Redesigning a minibinder against a Bacteroidota thioredoxin

The target was a thioredoxin from Bacteroidota, or possibly one domain of it: MVQELTLDQFQQKVYNLSDANASSSLTYLGDKPAIVDFYASWCGPCRMVAPILEELAGEYEGKIVVYKVNTEKEPDLAAAFGIRSIPSILFIPMSGKPQMLQGAMPKDAFKKAIEEYLLK

The starting design was a 66-residue minibinder with three helices: QSAREAMREFVRAVEREQARQGGGRLSSEEYLEVMRRLAAEYATGSNAERIERLIRAAELVERLLQ

In silico complex, binder last:
């Protein structure tokens, strides 16, 4: 339900970070709004967030897509996004600027963010 | 020895400098400046291109999130 991404998969599905045209902005590559959970296996708060995101991926199936990135396995991707604390949760709308939210939050807060940033 | 190990050393150096300068409170611009400065120390031989690509990626992300 929540899909784990490697760097290559992230660049195919979300943002192509190797775009040779340095003057262009990154363009979101997906056809549905996305959540990306940057996490690590040692992180207690990340373990509390993971089941919440699995529930939401099911509840919003067909409306959003939910991804996760293991920052231990993908240090280049984490460094590119300036991940300084985990969990860091990236919300990517179909139009407009993505939002990065840091830290664990309860399910109701996630639902409000989905409705406000991704589905409004 | 490997390109992957060299990249990890670079990333760890960035993390240490970030922690020294303010922990997780650096702005995106300040974080990029740390990366650029340390790249001059760590970009040798074949890993230079990989470090340059990472910094370019971080610049694109910084523009995205501003």
């Amino acid at each position: 339900m929540v899909q784990e991404l490697t760097l290559d998969q992230f660049q195919q599905k979300v943002y192509n970070l190797s775009d040779a045209n340095a003057s262009s902005s990154l363009t979101y590559l997906g056809d549905k709004p996305a959540i990306v959970d940057f996490y690590a296996s040692w992180c207690g708060p990340c373990r509390m967030v993971a089941p919440i995101l699995e529930e939401l991926a099911g509840e919003y199936e067909g409306k959003i897509v939910v991804y996760k990135v293991n920052t231990e396995k993908e240090p280049d991707l984490a460094a590119a996004f300036g991940i300084r604390s985990i969990p860091s949760i990236l919300f990517i709308p179909m139009s407009g600027k993505p939002q990065m939210l840091q830290g664990a939050m309860p399910k109701d807060a996630f639902k409000k963010a989905i409705e406000e940033y991704l589905l409004k | 020895q490997s390109a992957r190990e060299a990249m990890r050393e670079f990333v760890r150096a960035v993390e240490r400098e970030q922690a020294r300068q303010g922990g997780g409170r650096l702005s995106s611009e300040e974080y990029l400046e740390v990366m650029r400065r340390l790249a001059a120390e760590y970009a040798t031989g074949s890993n230079a291109e990989r470090i340059e690509r990472l910094i370019r990626a971080a610049e694109l992300v910084e523009r995205l999130l501003q």

The site centred on a helical stretch of the target containing Asp76, Ala79, Ala80 and Phe81. On one side lay the target loop carrying Gly82 and Arg84, and on the other were loops bearing Tyr15, Leu26 and Pro98. The binder's third helix ran across the largely nonpolar part of this surface, while its first two helices and the loop between them met the Arg84 side. None of these binders was made or tested; all structures and binding effects are predictions.

The first step looked at Q18F/Y31E/M35I/A58G, and the predicted call was greatly reduced binding. In the starting binder, Gln18 had hydrogen-bonded to target Arg84, Tyr31 had bonded to the backbone of target Ala79, and Ala58 had rested on target Ala80; Met35 had no steady contact. The variant could not be placed reliably on the target, so no single replacement could be blamed. The starting design was kept.

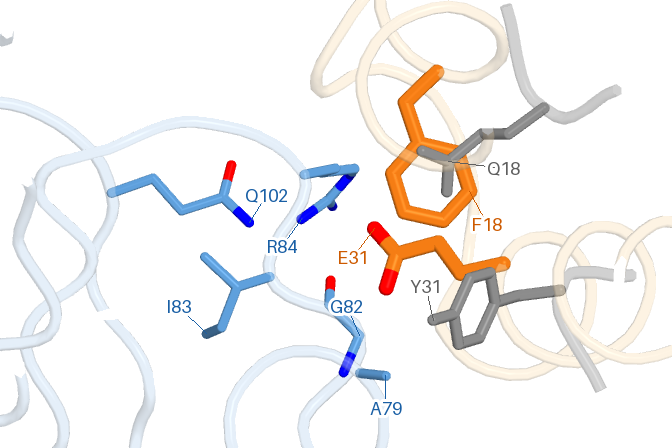
Y31E and Q18F near target Ala79, Gly82 and Arg84, with old side chains in gray, new ones in orange and target residues in blue. Throughout, dashed lines are the polar contacts of just the one model drawn; the description keeps to bonds found in a majority of the models.

Checked in silico, G24P looked like a large upgrade. Gly24, in the binder's first loop, had only grazed target Arg84, whereas proline settled against target Ser85. The backbone of binder Ser27 also gained a hydrogen bond to target Arg84, and binder Val11 shifted from target Ala79 to Pro75. Proline restricts a backbone that glycine leaves flexible, so it may have held the loop in a shape that suited the target. G24P was carried forward.

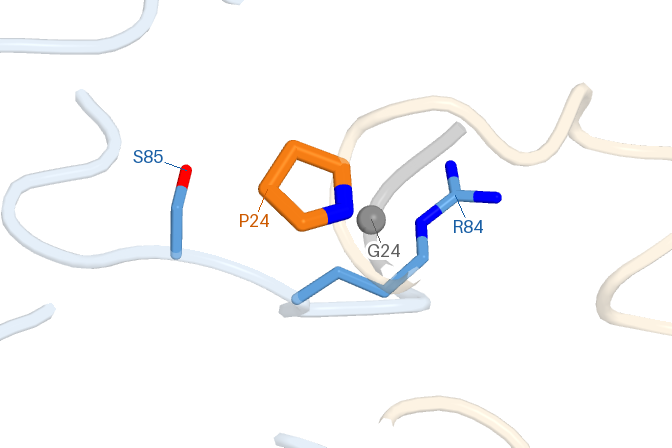
G24P beside target Arg84 and Ser85.

Within the binder, L60R left the predicted affinity about the same. On the third helix, Leu60 had lain against target Ser24 and Leu26. Arginine still touched target Leu26, reached Ala22 and hydrogen-bonded to Ser24 and the Asp19 backbone. Exposed hydrogen bonds compete with water, which may explain the lack of gain. Leucine stayed.

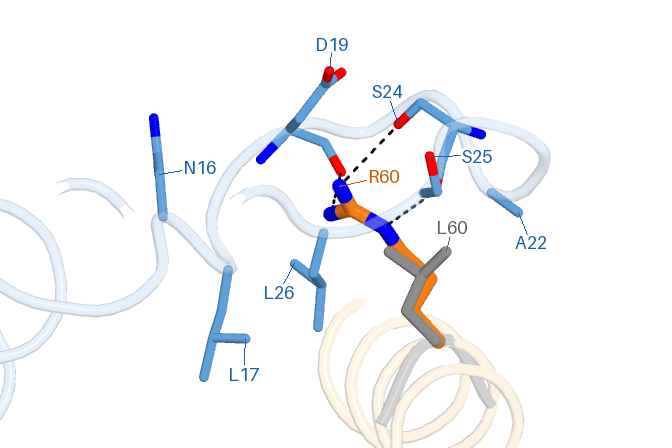
L60R among target Asp19, Ala22, Ser24 and Leu26.

Against the best design so far, Y31R was computed to be far worse. Tyr31, on the binder's second helix, had bonded to the backbone of target Ala79 and leaned on Gly82 and Arg84. Arginine lost the bond and the Gly82 contact and brought a positive charge close to target Arg84. Poorer fit and repulsion probably both contributed, and tyrosine was retained.

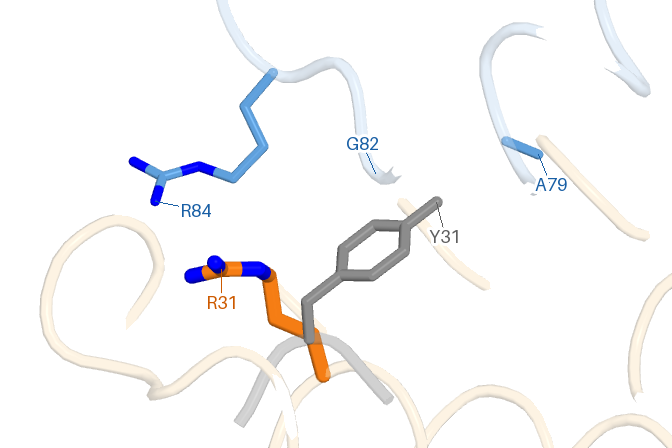
Y31R with target Ala79, Gly82 and Arg84.

With Q18T, the binder was predicted to hold the target about as firmly. Gln18, on the first helix, had rested against target Arg84, while the shorter threonine made no lasting contact. That contact therefore seemed dispensable, but the replacement offered no advantage and was left behind.

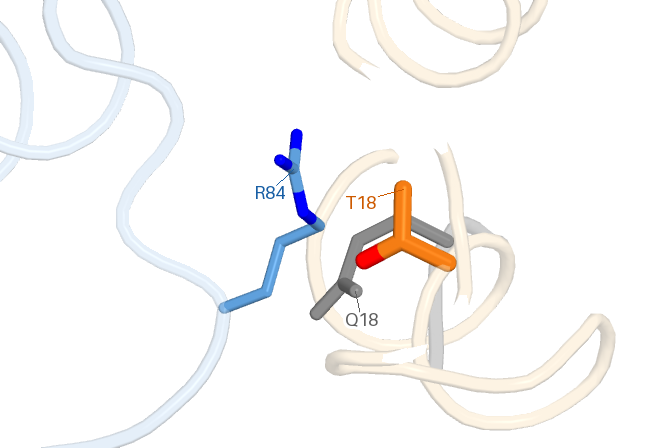
Q18T near target Arg84.

The next step looked at Q18T/P24H/S27D/L54Q, and the prediction was reduced binding. Binder Thr18 again lost touch with target Arg84, His24 only brushed target Ser85, and Asp27 preserved the backbone bond to target Arg84. On the third helix, Gln54 bonded to the backbone of target Asp76 but gave up leucine's contact with Ala80. Losing the proline or the nonpolar leucine could explain the decline, though neither was isolated here. The set was dropped.

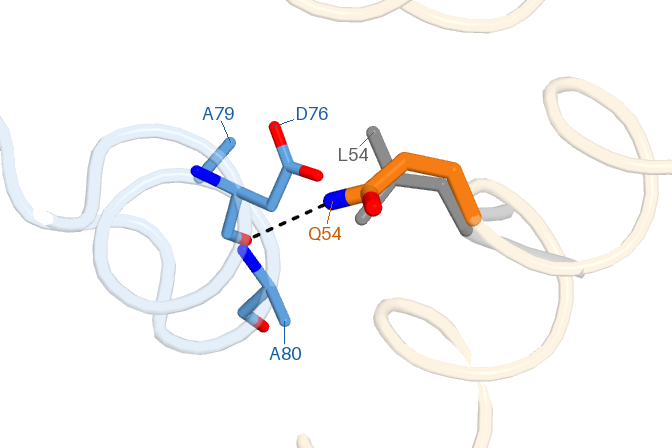
L54Q beside target Asp76, Ala79 and Ala80.

In silico, L60Q looked like a wash. Like leucine, glutamine touched target Leu26, and it added contact with Ala22 and a bond to the Ser24 backbone. As with arginine, extra hydrogen bonding at this loop brought no evident benefit, and the design stayed unchanged.

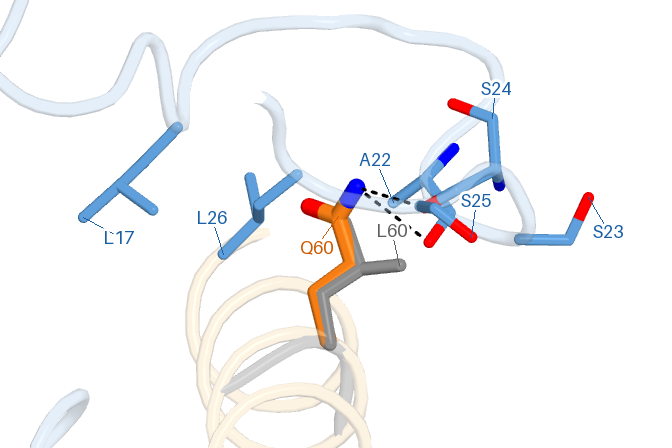
L60Q near target Ala22, Ser24 and Leu26.

The A40G replacement did not appreciably alter the binder's predicted affinity. Neither residue at this second-helix position made steady contact with the target. Glycine tends to destabilize helices, but no cost showed here. Alanine remained.

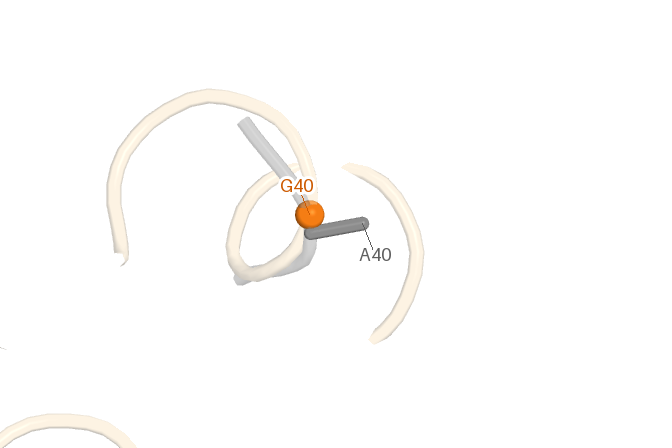
A40G, with no target residue close enough to draw.

Compared with the best design so far, E15R/E33A/I55V/L60R was predicted to be better. Binder Arg15 just reached target Glu72, where glutamate had made no steady contact, and Arg60 lay against target Ala22 and Leu26. Binder positions 33 and 55 stayed off the interface. Swapping a negative charge for a positive one near target Glu72 may have helped, but the contacts did not clearly explain the gain, and L60R alone had been neutral. All four replacements were carried forward.

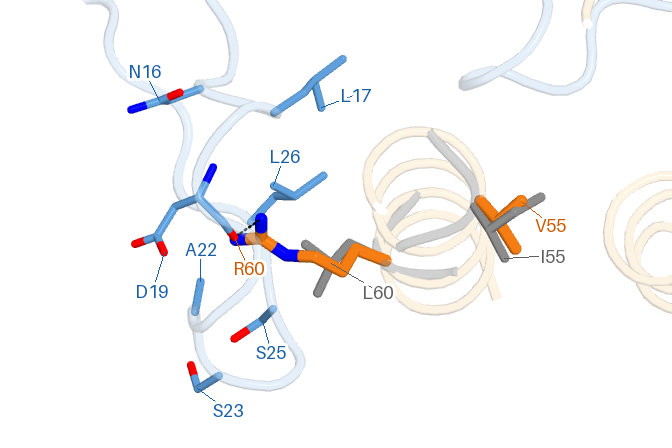
L60R and I55V, with target residues including Asp19, Ala22 and Leu26.

With Y31F, the modelled binder held the target far less firmly. Phenylalanine still lay on target Gly82 and Arg84, but without the hydroxyl it could not bond to the Ala79 backbone. Binder Gln18, Pro24 and Ser27 also lost their contacts with target Arg84 and Ser85. Since only one oxygen atom had been removed, the result suggested that tyrosine's hydrogen bond helped position this whole side of the interface. Tyrosine stayed.

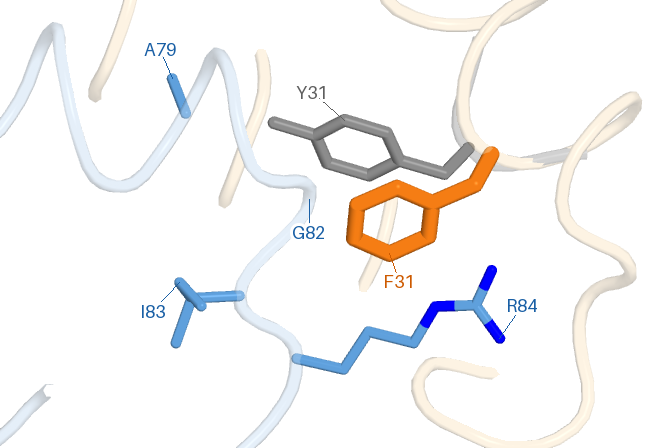
Y31F beside target Ala79, Gly82 and Arg84.

For Q21A, the predicted call was essentially no change in binding. Neither glutamine nor alanine at this first-helix position engaged the target steadily, and the replacement was not adopted.

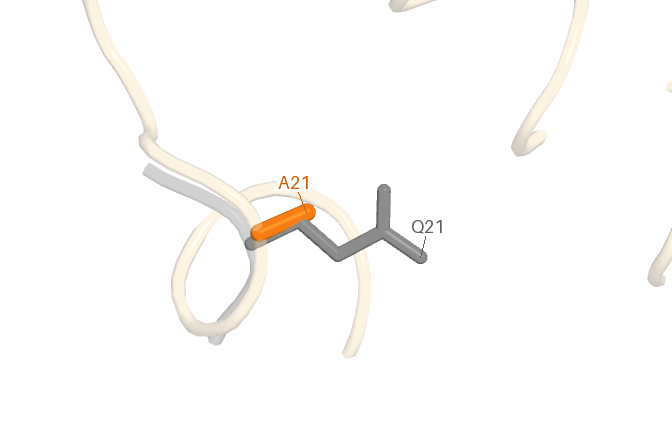
Q21A, with no target residue within drawing distance.

Checked computationally, Q18I/L26F/R60V/L64I looked like a large downgrade. Binder Ile18 scarcely reached target Arg84, although Phe26 gained a backbone bond to it. Binder Val60 traded target Ala22 and Leu26 for Ala20, Ser24 and Ser25, and Ile64 lost leucine's contact with target Tyr15. Binder Leu54 also left target Asp76. Valine and isoleucine branch close to the backbone and may have reseated the third helix, but the effects could not be separated. None was kept.

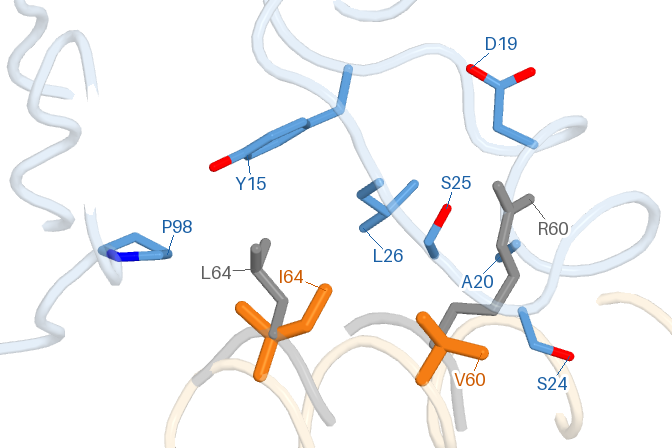
R60V and L64I near target Tyr15, Ala20, Leu26 and Pro98.

Within the binder, L54M sharply decreased the predicted affinity. Leucine had fitted against target Asp76 and Ala80, one helical turn apart, whereas methionine touched Ala79 instead. Both side chains are nonpolar, so the likely lesson was that this spot favored leucine's branched shape over a longer, more flexible chain. Leucine was retained.

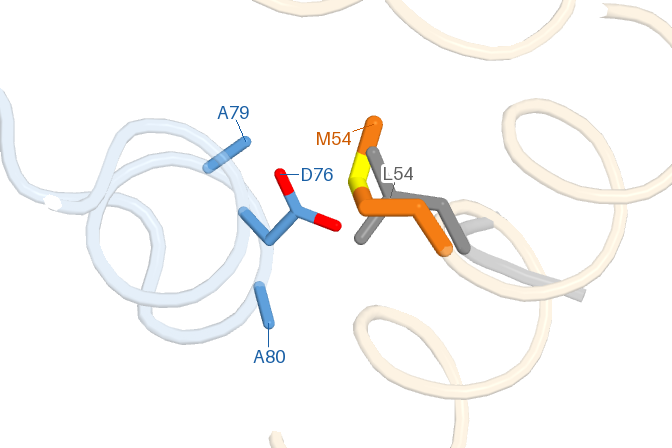
L54M with target Asp76, Ala79 and Ala80.

Set against the best design so far, G45P was computed to be about equivalent. This position in the binder's second loop had no steady target contact before or after. The same replacement had helped at position 24, but there the loop met the target. Gly45 stayed.

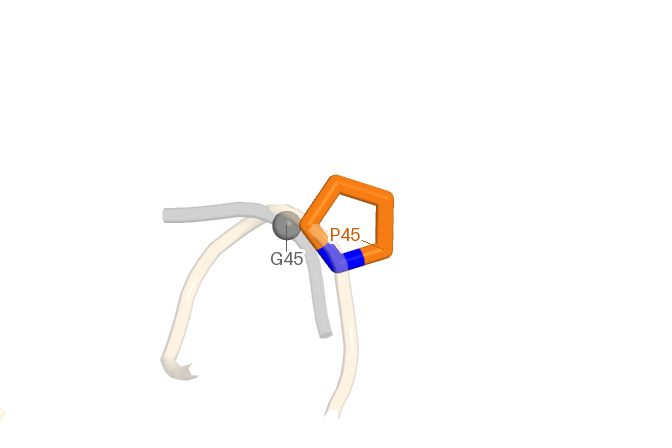
G45P, with no target residue near enough to show.

With L26Y/R56L/R60Q/L64Q, the binder was expected to hold the target much less firmly. Binder Tyr26, like leucine, only skimmed target Arg84, while Leu56 settled on target Ala20 and Gln60 bonded to target Ser24 and Ser25. Binder Gln64 lost leucine's contact with target Tyr15, and Pro24 came away from target Ser85. A polar amide facing target Leu26 and Pro98 was one plausible cost among several. The set was discarded.

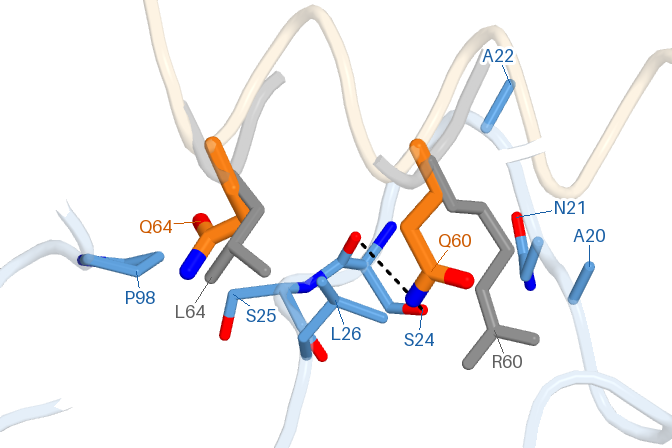
R60Q and L64Q beside target Ser24, Ser25, Leu26 and Pro98.

Another step looked at Y31T/R60N/L64N/L65W, and binding was predicted to fall steeply. The replacements removed the binder's hydrogen-bonding tyrosine, shortened two side chains that had met target Leu26, and put a bulky tryptophan where Leu65 had touched target Pro98. No trustworthy arrangement of the complex emerged, so the new contacts were unknown. Nothing was carried forward.

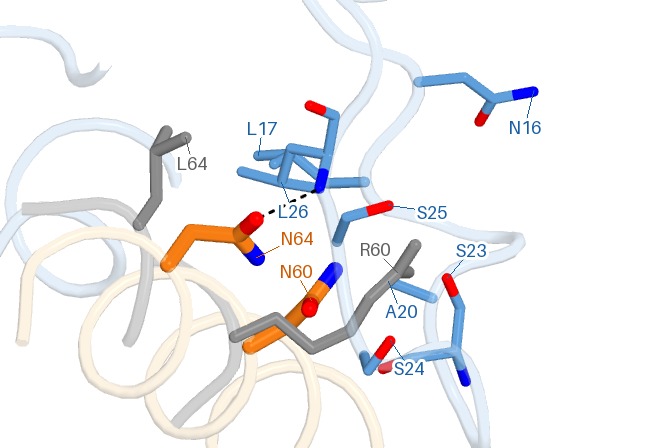
R60N and L64N with target residues including Leu17, Ser24 and Leu26.

In silico, R15K/L26D/R60F/V61I appeared to be a major downgrade. Binder Lys15 and Asp26 lost faint contacts with target Glu72 and Arg84, respectively. Binder Phe60 met target Ala20 and Leu26, and Ile61 added target Leu26 to valine's contacts with Ala80 and Phe81. Meanwhile binder Pro24 and Ser27 let go of target Ser85 and Arg84, which may have outweighed any added packing. The best design so far stood.

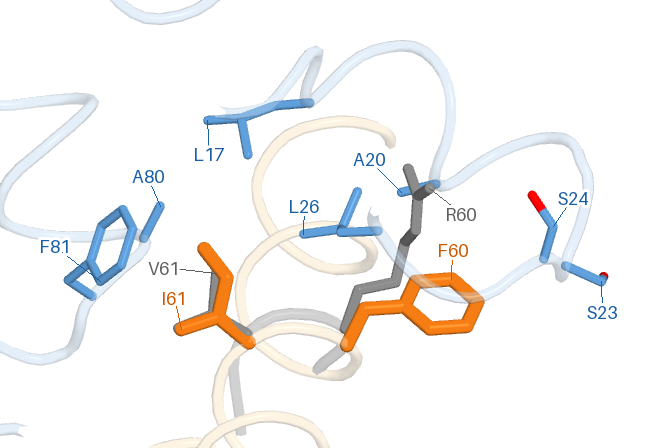
R60F and V61I near target Ala20, Leu26, Ala80 and Phe81.

Together, R15L/R53K/A58R/R60F greatly decreased the binder's computed affinity. Binder Leu15 met target Arg84, Lys53 had no steady partner, and Phe60 kept arginine's contacts. Where the small Ala58 had sat on target Ala80, arginine added a bond to that residue's backbone and reached Gly82. Binder Tyr31 lost its bond to target Ala79, and the Pro24 and Ser27 contacts went too. Crowding by Arg58 was a reasonable suspect, though it was not tried alone. These replacements were set aside.

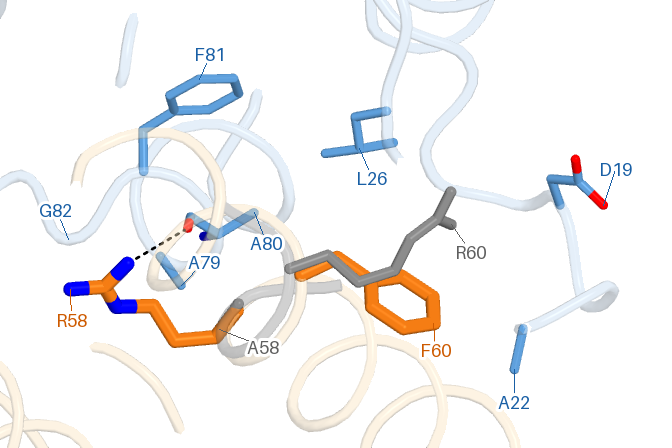
R60F and A58R with target Ala22, Leu26, Ala80 and Gly82.

Relative to the best design so far, Q18D/S27D/V61F/L65V was predicted to be far worse. Binder Asp18 formed a salt bridge with target Arg84, but Asp27 lost the backbone bond there and Pro24 left target Ser85. Binder Phe61 reached target Leu26, Leu90 and Met100 while giving up Ala80, and Val65 stayed on target Pro98. The larger ring may have shifted the binder, although no single cause was established. The set was not kept.

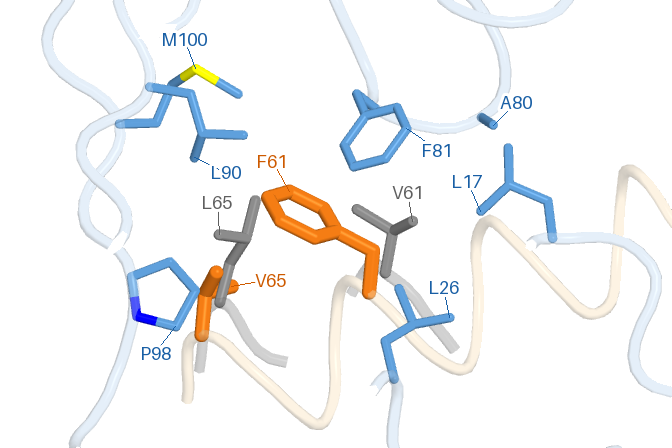
V61F and L65V among target Ala80, Phe81, Leu90, Pro98 and Met100.

The best design overall carried E15R/G24P/E33A/I55V/L60R, had a confidently modelled interface and was predicted to be far better than the start: QSAREAMREFVRAVRREQARQGGPRLSSEEYLAVMRRLAAEYATGSNAERIERLVRAAERVERLLQ

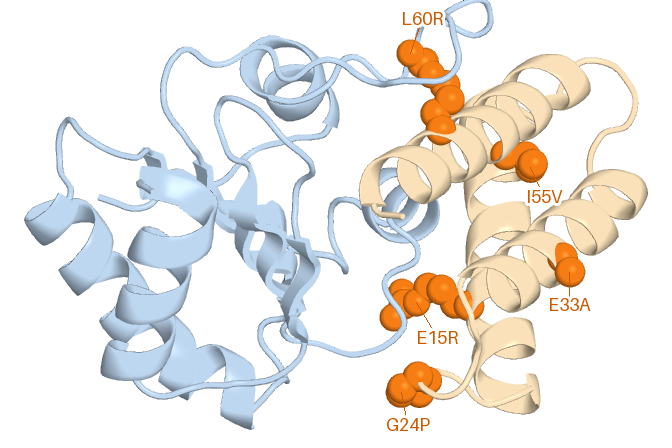
The whole final complex, with the target in pale blue, the binder in pale orange and side chains that differ from the start as orange spheres.

For this target, the predictions most clearly favored three binder residues, each supported by a single replacement. Proline at 24 met target Ser85 and came with a backbone bond from binder Ser27 to target Arg84. Tyrosine at 31 offered a ring to target Gly82 and Arg84 and a hydroxyl to the Ala79 backbone. Leucine at 54 fitted against target Asp76 and Ala80. Less directly, the combined replacements favored keeping the binder's nonpolar third-helix face: small Ala58 on target Ala80, compact Val61 on target Ala80 and Phe81, and Leu64 and Leu65 around target Pro98.

Binder position 60 tolerated leucine, arginine or glutamine, position 18 tolerated threonine, and single replacements away from the interface changed little. The predictions disfavored removing the hydroxyl or adding positive charge at 31, methionine at 54 and, more tentatively, extra bulk at 58 or 61 and polar side chains at 64. New hydrogen bonds or a salt bridge did not rescue designs that had lost the central contacts.